# A nanobody against an Oscillospiraceae peptidase-domain protein

The starting design is a nanobody modelled against a peptidase S24/S26A/S26B/S26C domain-containing protein from Oscillospiraceae.

Target: MSKATFEEIIQRDGKLIYTNKGNSMMPLIKEGRDLLVIERTNGRLKRFDVPLYKRDTGQYVLHRIMRVRKNDYVICGDNRINYEYGITDRHIIGVLTAVIRNGKELSVHSMKYKAYVYLWYLLLPLRFVLIKTRNLIRRIRKKR

Starting design: EVQLVESGGGLVQAGGSLRLSCVASGIGASLDAMAWYRQPPGNERDWVATIHNKNVLYADSVKGRFTVSRDNAKNTLYLQMNSLEPEDTATYYCWDVDRMIWGQGTLVTVSS

Predicted structure:
Amino acid sequence: MSKATFEEIIQRDGKLIYTNKGNSMMPLIKEGRDLLVIERTNGRLKRFDVPLYKRDTGQYVLHRIMRVRKNDYVICGDNRINYEYGITDRHIIGVLTAVIRNGKELSVHSMKYKAYVYLWYLLLPLRFVLIKTRNLIRRIRKKR
Amino acid sequence: EVQLVESGGGLVQAGGSLRLSCVASGIGASLDAMAWYRQPPGNERDWVATIHNKNVLYADSVKGRFTVSRDNAKNTLYLQMNSLEPEDTATYYCWDVDRMIWGQGTLVTVSS
């Protein structure tokens, strides 16, 4: 059985239909609910773009750009408070262009998507509270 | 190790139908996020459809004619192909999105 990397598919097809694992991009993206359209990039990415990138460790990650710096990107998951540094254009495999949910496409160019991005990040202090509240609830549910 | 095996390919006349199967086997085998690709003769592999839970996305060229379904009890992914055209002639592959593995492929030939 041959194995094909996400890089190879995007290079060949220009597009990859992807699924995210975990909850790092909640509430926008939920594991098991959403399909994700990842497309080849055309140069430097912008603030709030959501790249699929591969860390030097080989791990594939889908998180949001919070700031574009001269030589790298500052990145954070929508459901995270810790920032990641040192991700460069070389690490980037593709960029999110749409979320497929219940058979309907939510484009990253749509008003609905843009409203989510700006509201979520304009309310950064409250995002802190929301994330901490959810983390507390998860600790309460950890007992098995 | 998980293995994917496609079957159900063959020769069919234009306008006909075929159903392809992809069986996942091995320790830990399960169908989560799965896709169908096809490789026309002399061309590169093209994406056909992807399924995860109740979400299915189809390439425009097959939308309305092809249907993806699965039977989790049998670890089998299906591709129902209706209204086949000569342009649908290809080797069809299933692909496991998370494991990044291909099956061996099954040849579909659509004659005029």

Numbering is sequential along each chain, not an antibody scheme. The binder's CDR3 lies against the target's N-terminal segment and the helix bearing F6 and I9, while CDR2 covers target I17 and L35 and hydrogen-bonds to nearby loops. Binder D32 and D98 form salt bridges with target K21.

All structures and binding effects here are computed, not measured. Each mutant is built from and compared with the parent, the best design so far.

## CDR3 against the target helix

Binder W95 rests on target F6, I9 and L16, and binder L57 on target I17 and I100. Would you expect L57I with W95Y to help the binder engage the target?

Prediction: No, it should hinder engagement greatly. The mutant has no reliable placement. Tyrosine's hydroxyl may suit this oily patch poorly, but either mutation could be responsible.

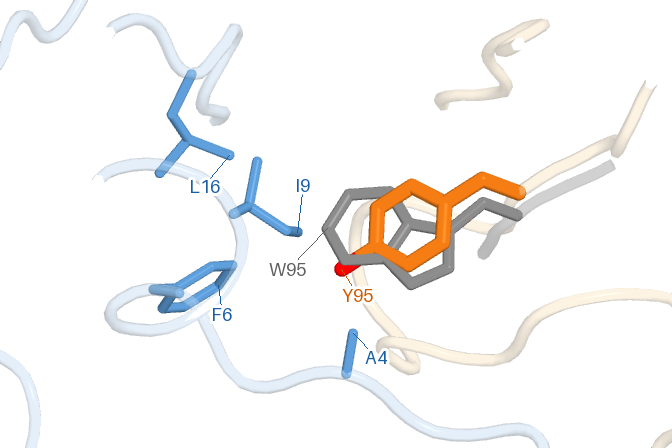
W95Y near target F6, I9 and L16, with the old side chain gray, the new one orange and target residues blue. Only one of the repeated predictions is pictured each time, with dashes for its possible hydrogen bonds; the text counts only contacts that most of the models share.

Binder I101 only grazes target S2. After I101Q and W95M, which replaces the ring on the helix, does the binder bind more or less avidly?

Prediction: Much less avidly, it seems. No dependable complex emerges. Flexible methionine may be a poor substitute for a flat ring, though the mutations are not separated.

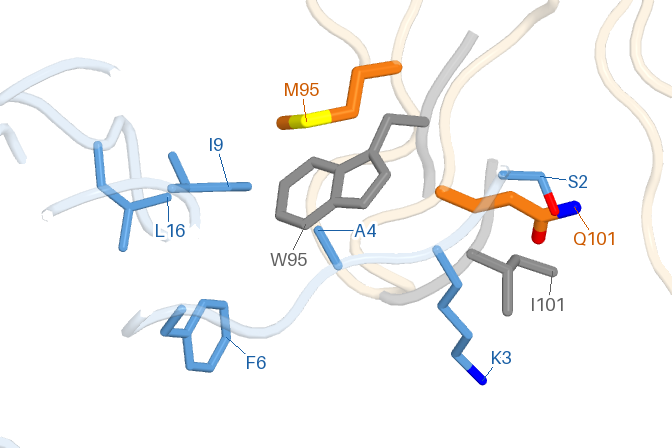
W95M and I101Q near target S2, F6, I9 and L16.

Binder V56 has only marginal contact with target L35. Will V56F, together with W95S at the helix, let the binder engage more strongly?

Prediction: No, far less strongly, and its position is uncertain. Small, polar serine would plausibly leave target F6 and I9 uncovered, although V56F may contribute.

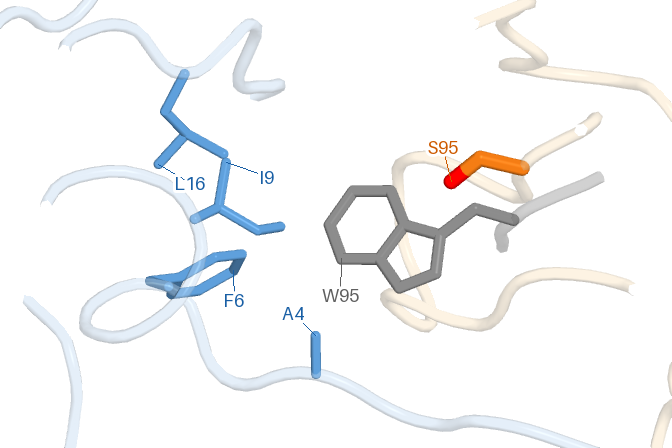
W95S near target F6, I9 and L16.

## CDR2 by the G32 loop, CDR3 by F6

Binder N53 hydrogen-bonds to the backbone of target G32. Relative to the parent, is the N53G mutant a tighter or a looser binder?

Prediction: Looser. Glycine hardly reaches target G32, and losing the hydrogen bond is the likely cost in this parent.

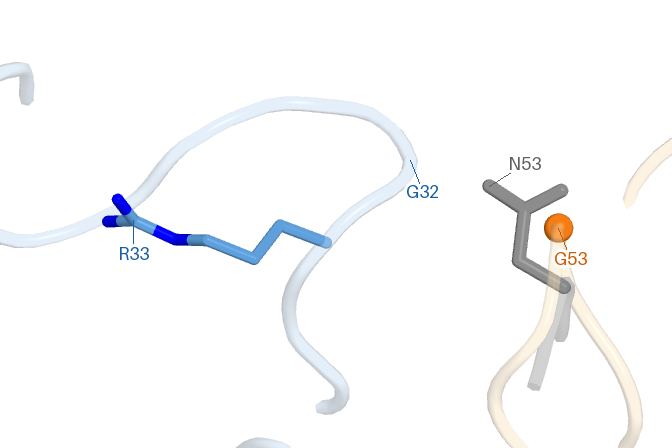
N53G beside target G32 and R33.

Binder H52 touches target T19, G32 and L35. Binder M100 touches target K3, T5, F6 and Y60, with a backbone hydrogen bond to A4. Would you expect H52G and M100Q, plus W95F at the helix, to help?

Prediction: Yes, they should help, and this mutant becomes the parent. F95 keeps a nonpolar ring on target F6 and I9. Q100 lies against target F6 and Y60 and hydrogen-bonds to the F6 backbone, while G52 merely brushes target L35.

Elsewhere, binder R45 gains a salt bridge with target D13, binder W102 trades its hydrogen bond from target S2 to A4, and binder N53 loses its bond to target G32. The interface may settle better around smaller residues, but no single mutation can be credited.

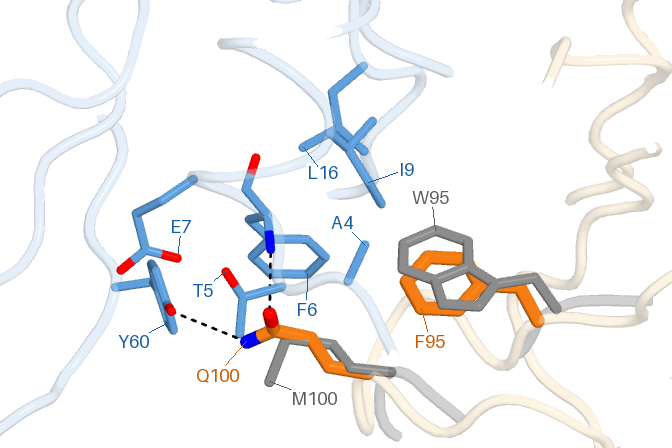
M100Q and W95F near target F6, I9 and Y60.

## The surface around target I17 and T19

Binder A33, in CDR1, sits against target T19. After A33K, does the binder bind more or less avidly?

Prediction: Far less avidly, it seems, with no trustworthy binding arrangement. A long, charged side chain probably cannot fit where a methyl group already meets the target.

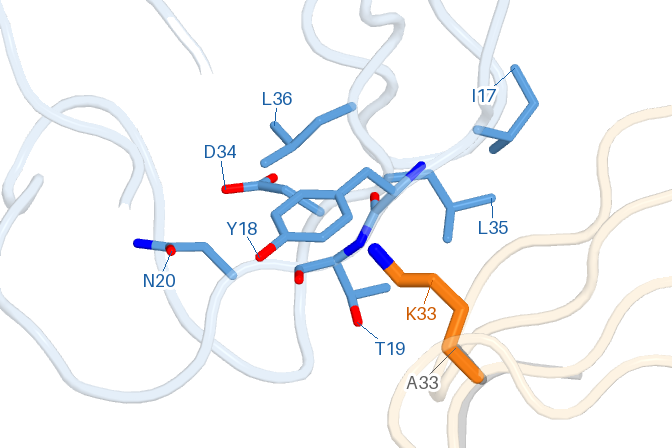
A33K laid onto the parent's pose, near target I17, T19 and L35.

Binder L57 now leans on target I17. Will L57F let the binder engage more strongly?

Prediction: No, much less strongly. The mutant finds no convincing position. Phenylalanine is hydrophobic too, so its bulk and rigid shape are the likelier problem.

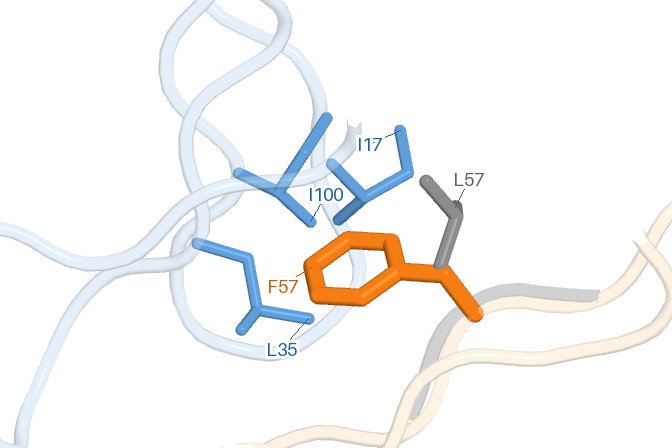
L57F laid onto the parent's pose, near target I17, L35 and I100.

Binder D98 hydrogen-bonds to target T19 and forms a salt bridge with target K21. Is a mutant combining D98Y with L57V, beside target I17, a tighter or a looser binder?

Prediction: Tighter, and both mutations carry forward. V57 touches target I100 instead of I17, Y98 lies against target K21, and binder V97 gains contact with target T19. A ring covering lysine's hydrocarbon stem may offset the lost polar bonds, though the gain could come from either mutation.

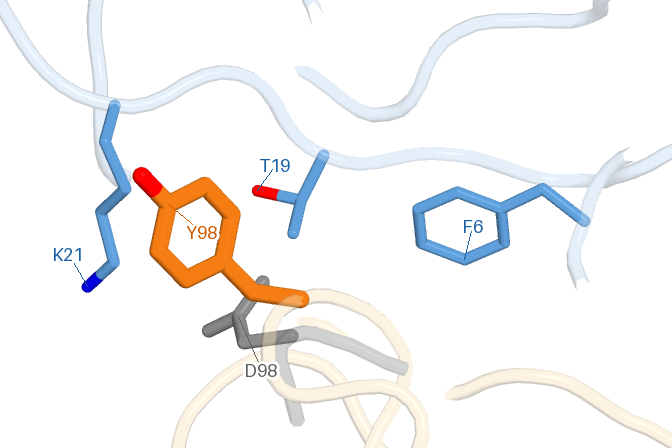
D98Y near target T19 and K21.

Binder T50 contacts target I17, and binder A33 contacts target T19. Would you expect A33L with T50M to help?

Prediction: No, they should hinder engagement severely, leaving the complex poorly defined. Both add bulk. Together with A33K, this suggests little room at position 33, though T50M may share the blame.

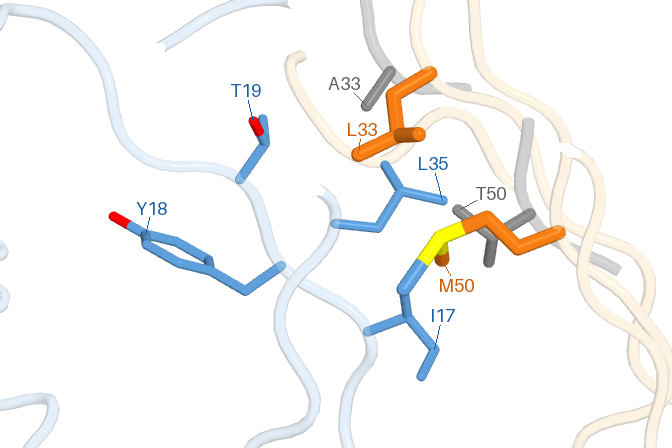
A33L and T50M near target I17, T19 and L35.

Binder N53 still rests against target G32. After N53Y and T50V, next to target I17, does the binder bind more or less avidly?

Prediction: Much less avidly, it seems, and no credible pose results. Valine keeps threonine's size but lacks its hydroxyl, while tyrosine may crowd the target loop. Either could matter.

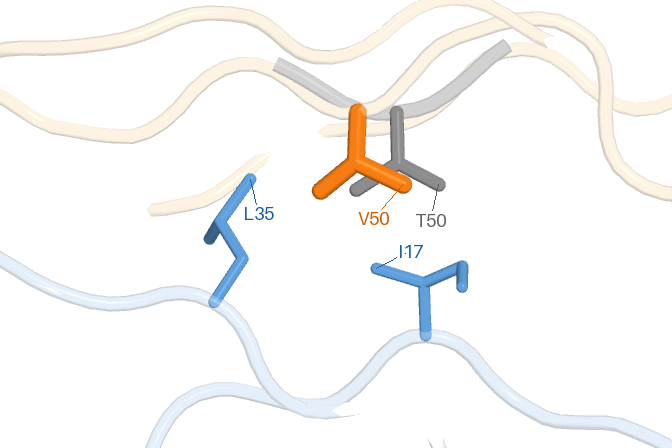
T50V near target I17 and L35.

## Binder position 100, beside target F6 and Y60

Binder Q100 touches target F6 and Y60 and hydrogen-bonds to the F6 backbone. Will Q100G let the binder engage more strongly?

Prediction: No, about as strongly, so the parent keeps Q100. Glycine scarcely contacts target F6, while binder E44 picks up target R12 and binder Y98 picks up target T19. Either these compensate or the glutamine contributes little.

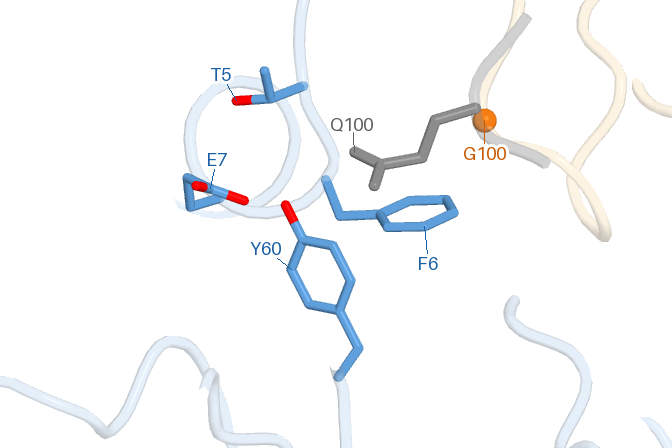
Q100G near target F6 and Y60.

With the same glutamine contacts at stake, is the Q100W mutant a tighter or a looser binder than the parent?

Prediction: Far looser. Tryptophan still touches target F6 and Y60 but lacks the hydrogen bond. Since glycine also lacks it and is tolerated, excess bulk is the more plausible cause.

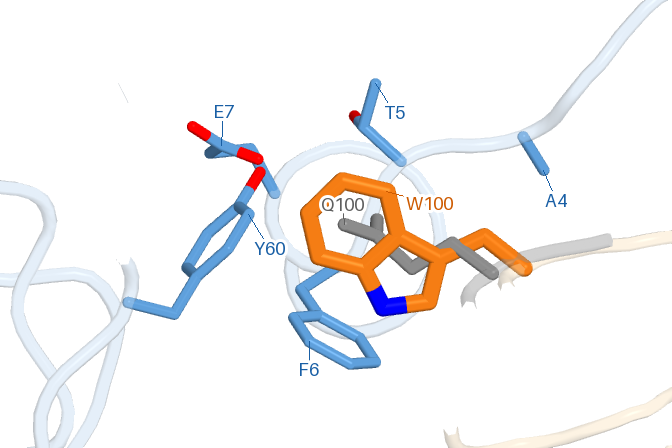
Q100W near target F6 and Y60.

## CDR2 and the loop around target G32

In this parent, binder N53 touches target G32 without hydrogen-bonding to it. Would you expect N53G to help here?

Prediction: Yes, it should help, and this becomes the parent. G53 only skims target G32. Binder Y98 gains contact with target T19 and a backbone hydrogen bond to target K21, and binder E44 meets target R12, while binder D32 loses its salt bridge with K21.

The same mutation was unfavorable in the starting design. With no hydrogen bond left to lose, removing the side chain may now let the binder settle better.

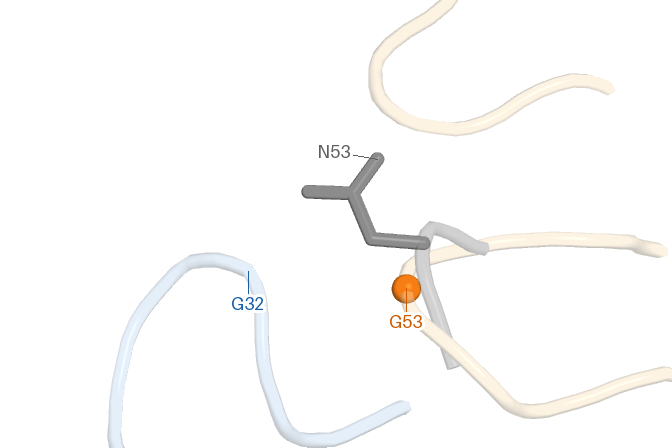
N53G beside target G32.

Binder G52 makes only faint contact with target L35. After G52R, does the binder bind more or less avidly?

Prediction: Far less avidly, it seems. Arginine touches target T19, E31, G32 and L35, and hydrogen-bonds to T19 and the backbones of N20 and D34. However, binder Y98 loses its hydrogen bonds to target K21 and E31, along with its packing against E31. Arginine may displace a more valuable interaction and bury its charge at a cost.

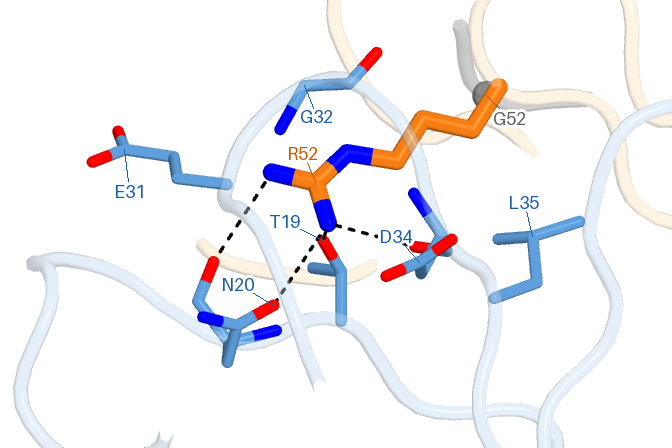
G52R among target T19, N20, E31, G32, D34 and L35.

## CDR3 from target F6 to E31

Binder F95 covers target F6 and I9, binder V97 touches target Y18, and binder Y98 spans target T19, K21 and E31. Will F95R, V97I and Y98L together let the binder engage more strongly?

Prediction: No, far less strongly. The binder adopts a different pose, with R95 grazing target G103, I97 on target I100 and G103, and L98 on target V37 and E105. Losing both rings and introducing a charge probably undoes the original fit, but the individual effects are unknown.

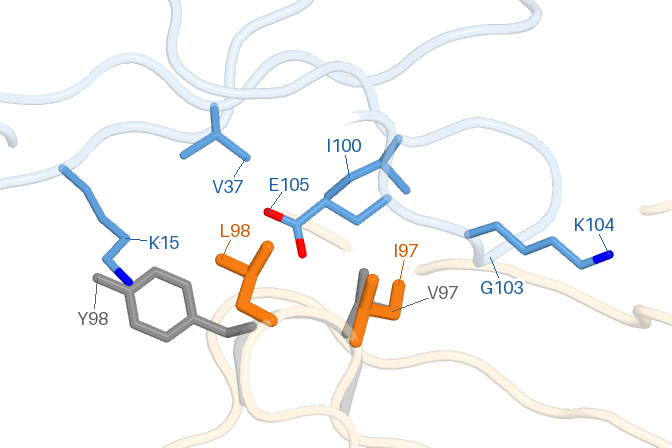
Y98L and V97I, with the old binder laid onto the new pose, near target V37, I100, G103 and E105.

Is a mutant carrying only F95V, which replaces the ring on target F6 and I9, a tighter or a looser binder?

Prediction: Far looser. Valine makes no consistent target contact, and binder N55, over in CDR2, loses its hold on target I100 and R101. Hydrophobicity alone seems insufficient, as valine is probably too short to reach the helix.

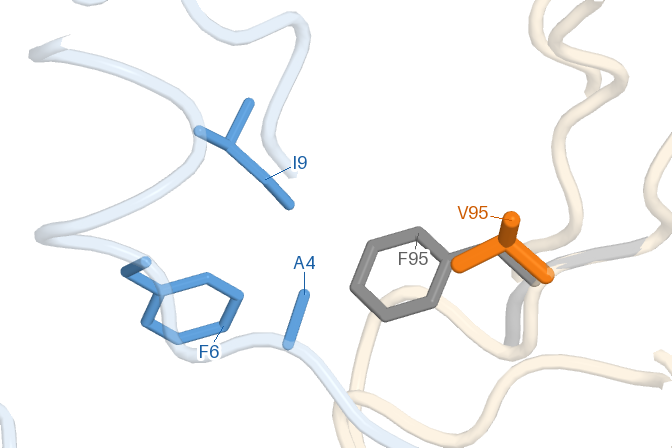
F95V near target A4, F6 and I9.

## The whole interface

The best design carries H52G, N53G, L57V, W95F, D98Y and M100Q. It is predicted to bind far better than the starting design, with a confidently modelled interface.

Final design: EVQLVESGGGLVQAGGSLRLSCVASGIGASLDAMAWYRQPPGNERDWVATIGGKNVVYADSVKGRFTVSRDNAKNTLYLQMNSLEPEDTATYYCFDVYRQIWGQGTLVTVSS

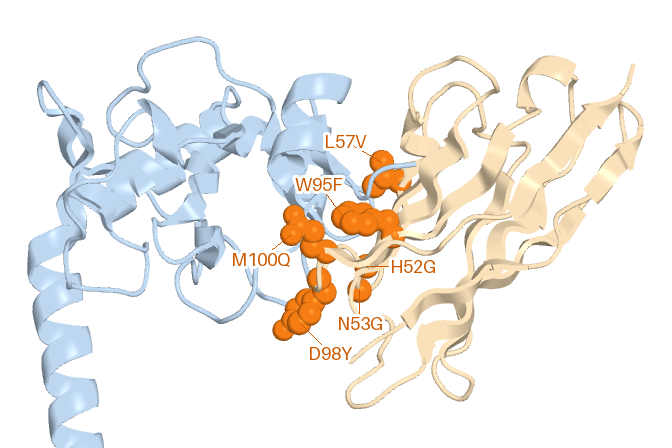
The final complex, with the target pale blue, the binder pale orange and side chains that differ from the start as orange spheres.

The predictions favor a nonpolar ring, such as phenylalanine, at binder position 95 against target F6 and I9. They also favor tyrosine at 98 along target T19, K21 and E31, with compact valine at 57 on target I100, though those two are only tested as a pair. Binder N55 hydrogen-bonds to target loop backbones, while W47 on target I17 and W102 on the target's N-terminal segment complete the grip. None of these last three is varied.

Elsewhere, the predictions favor modest size: alanine at binder position 33, threonine retained at 50, glycine at 52, and glycine at 53 once its asparagine no longer hydrogen-bonds. Position 100 accepts glutamine or glycine. They disfavor long, charged residues at 33 and 52, bulky rings at 57 and 100, and short side chains at 95.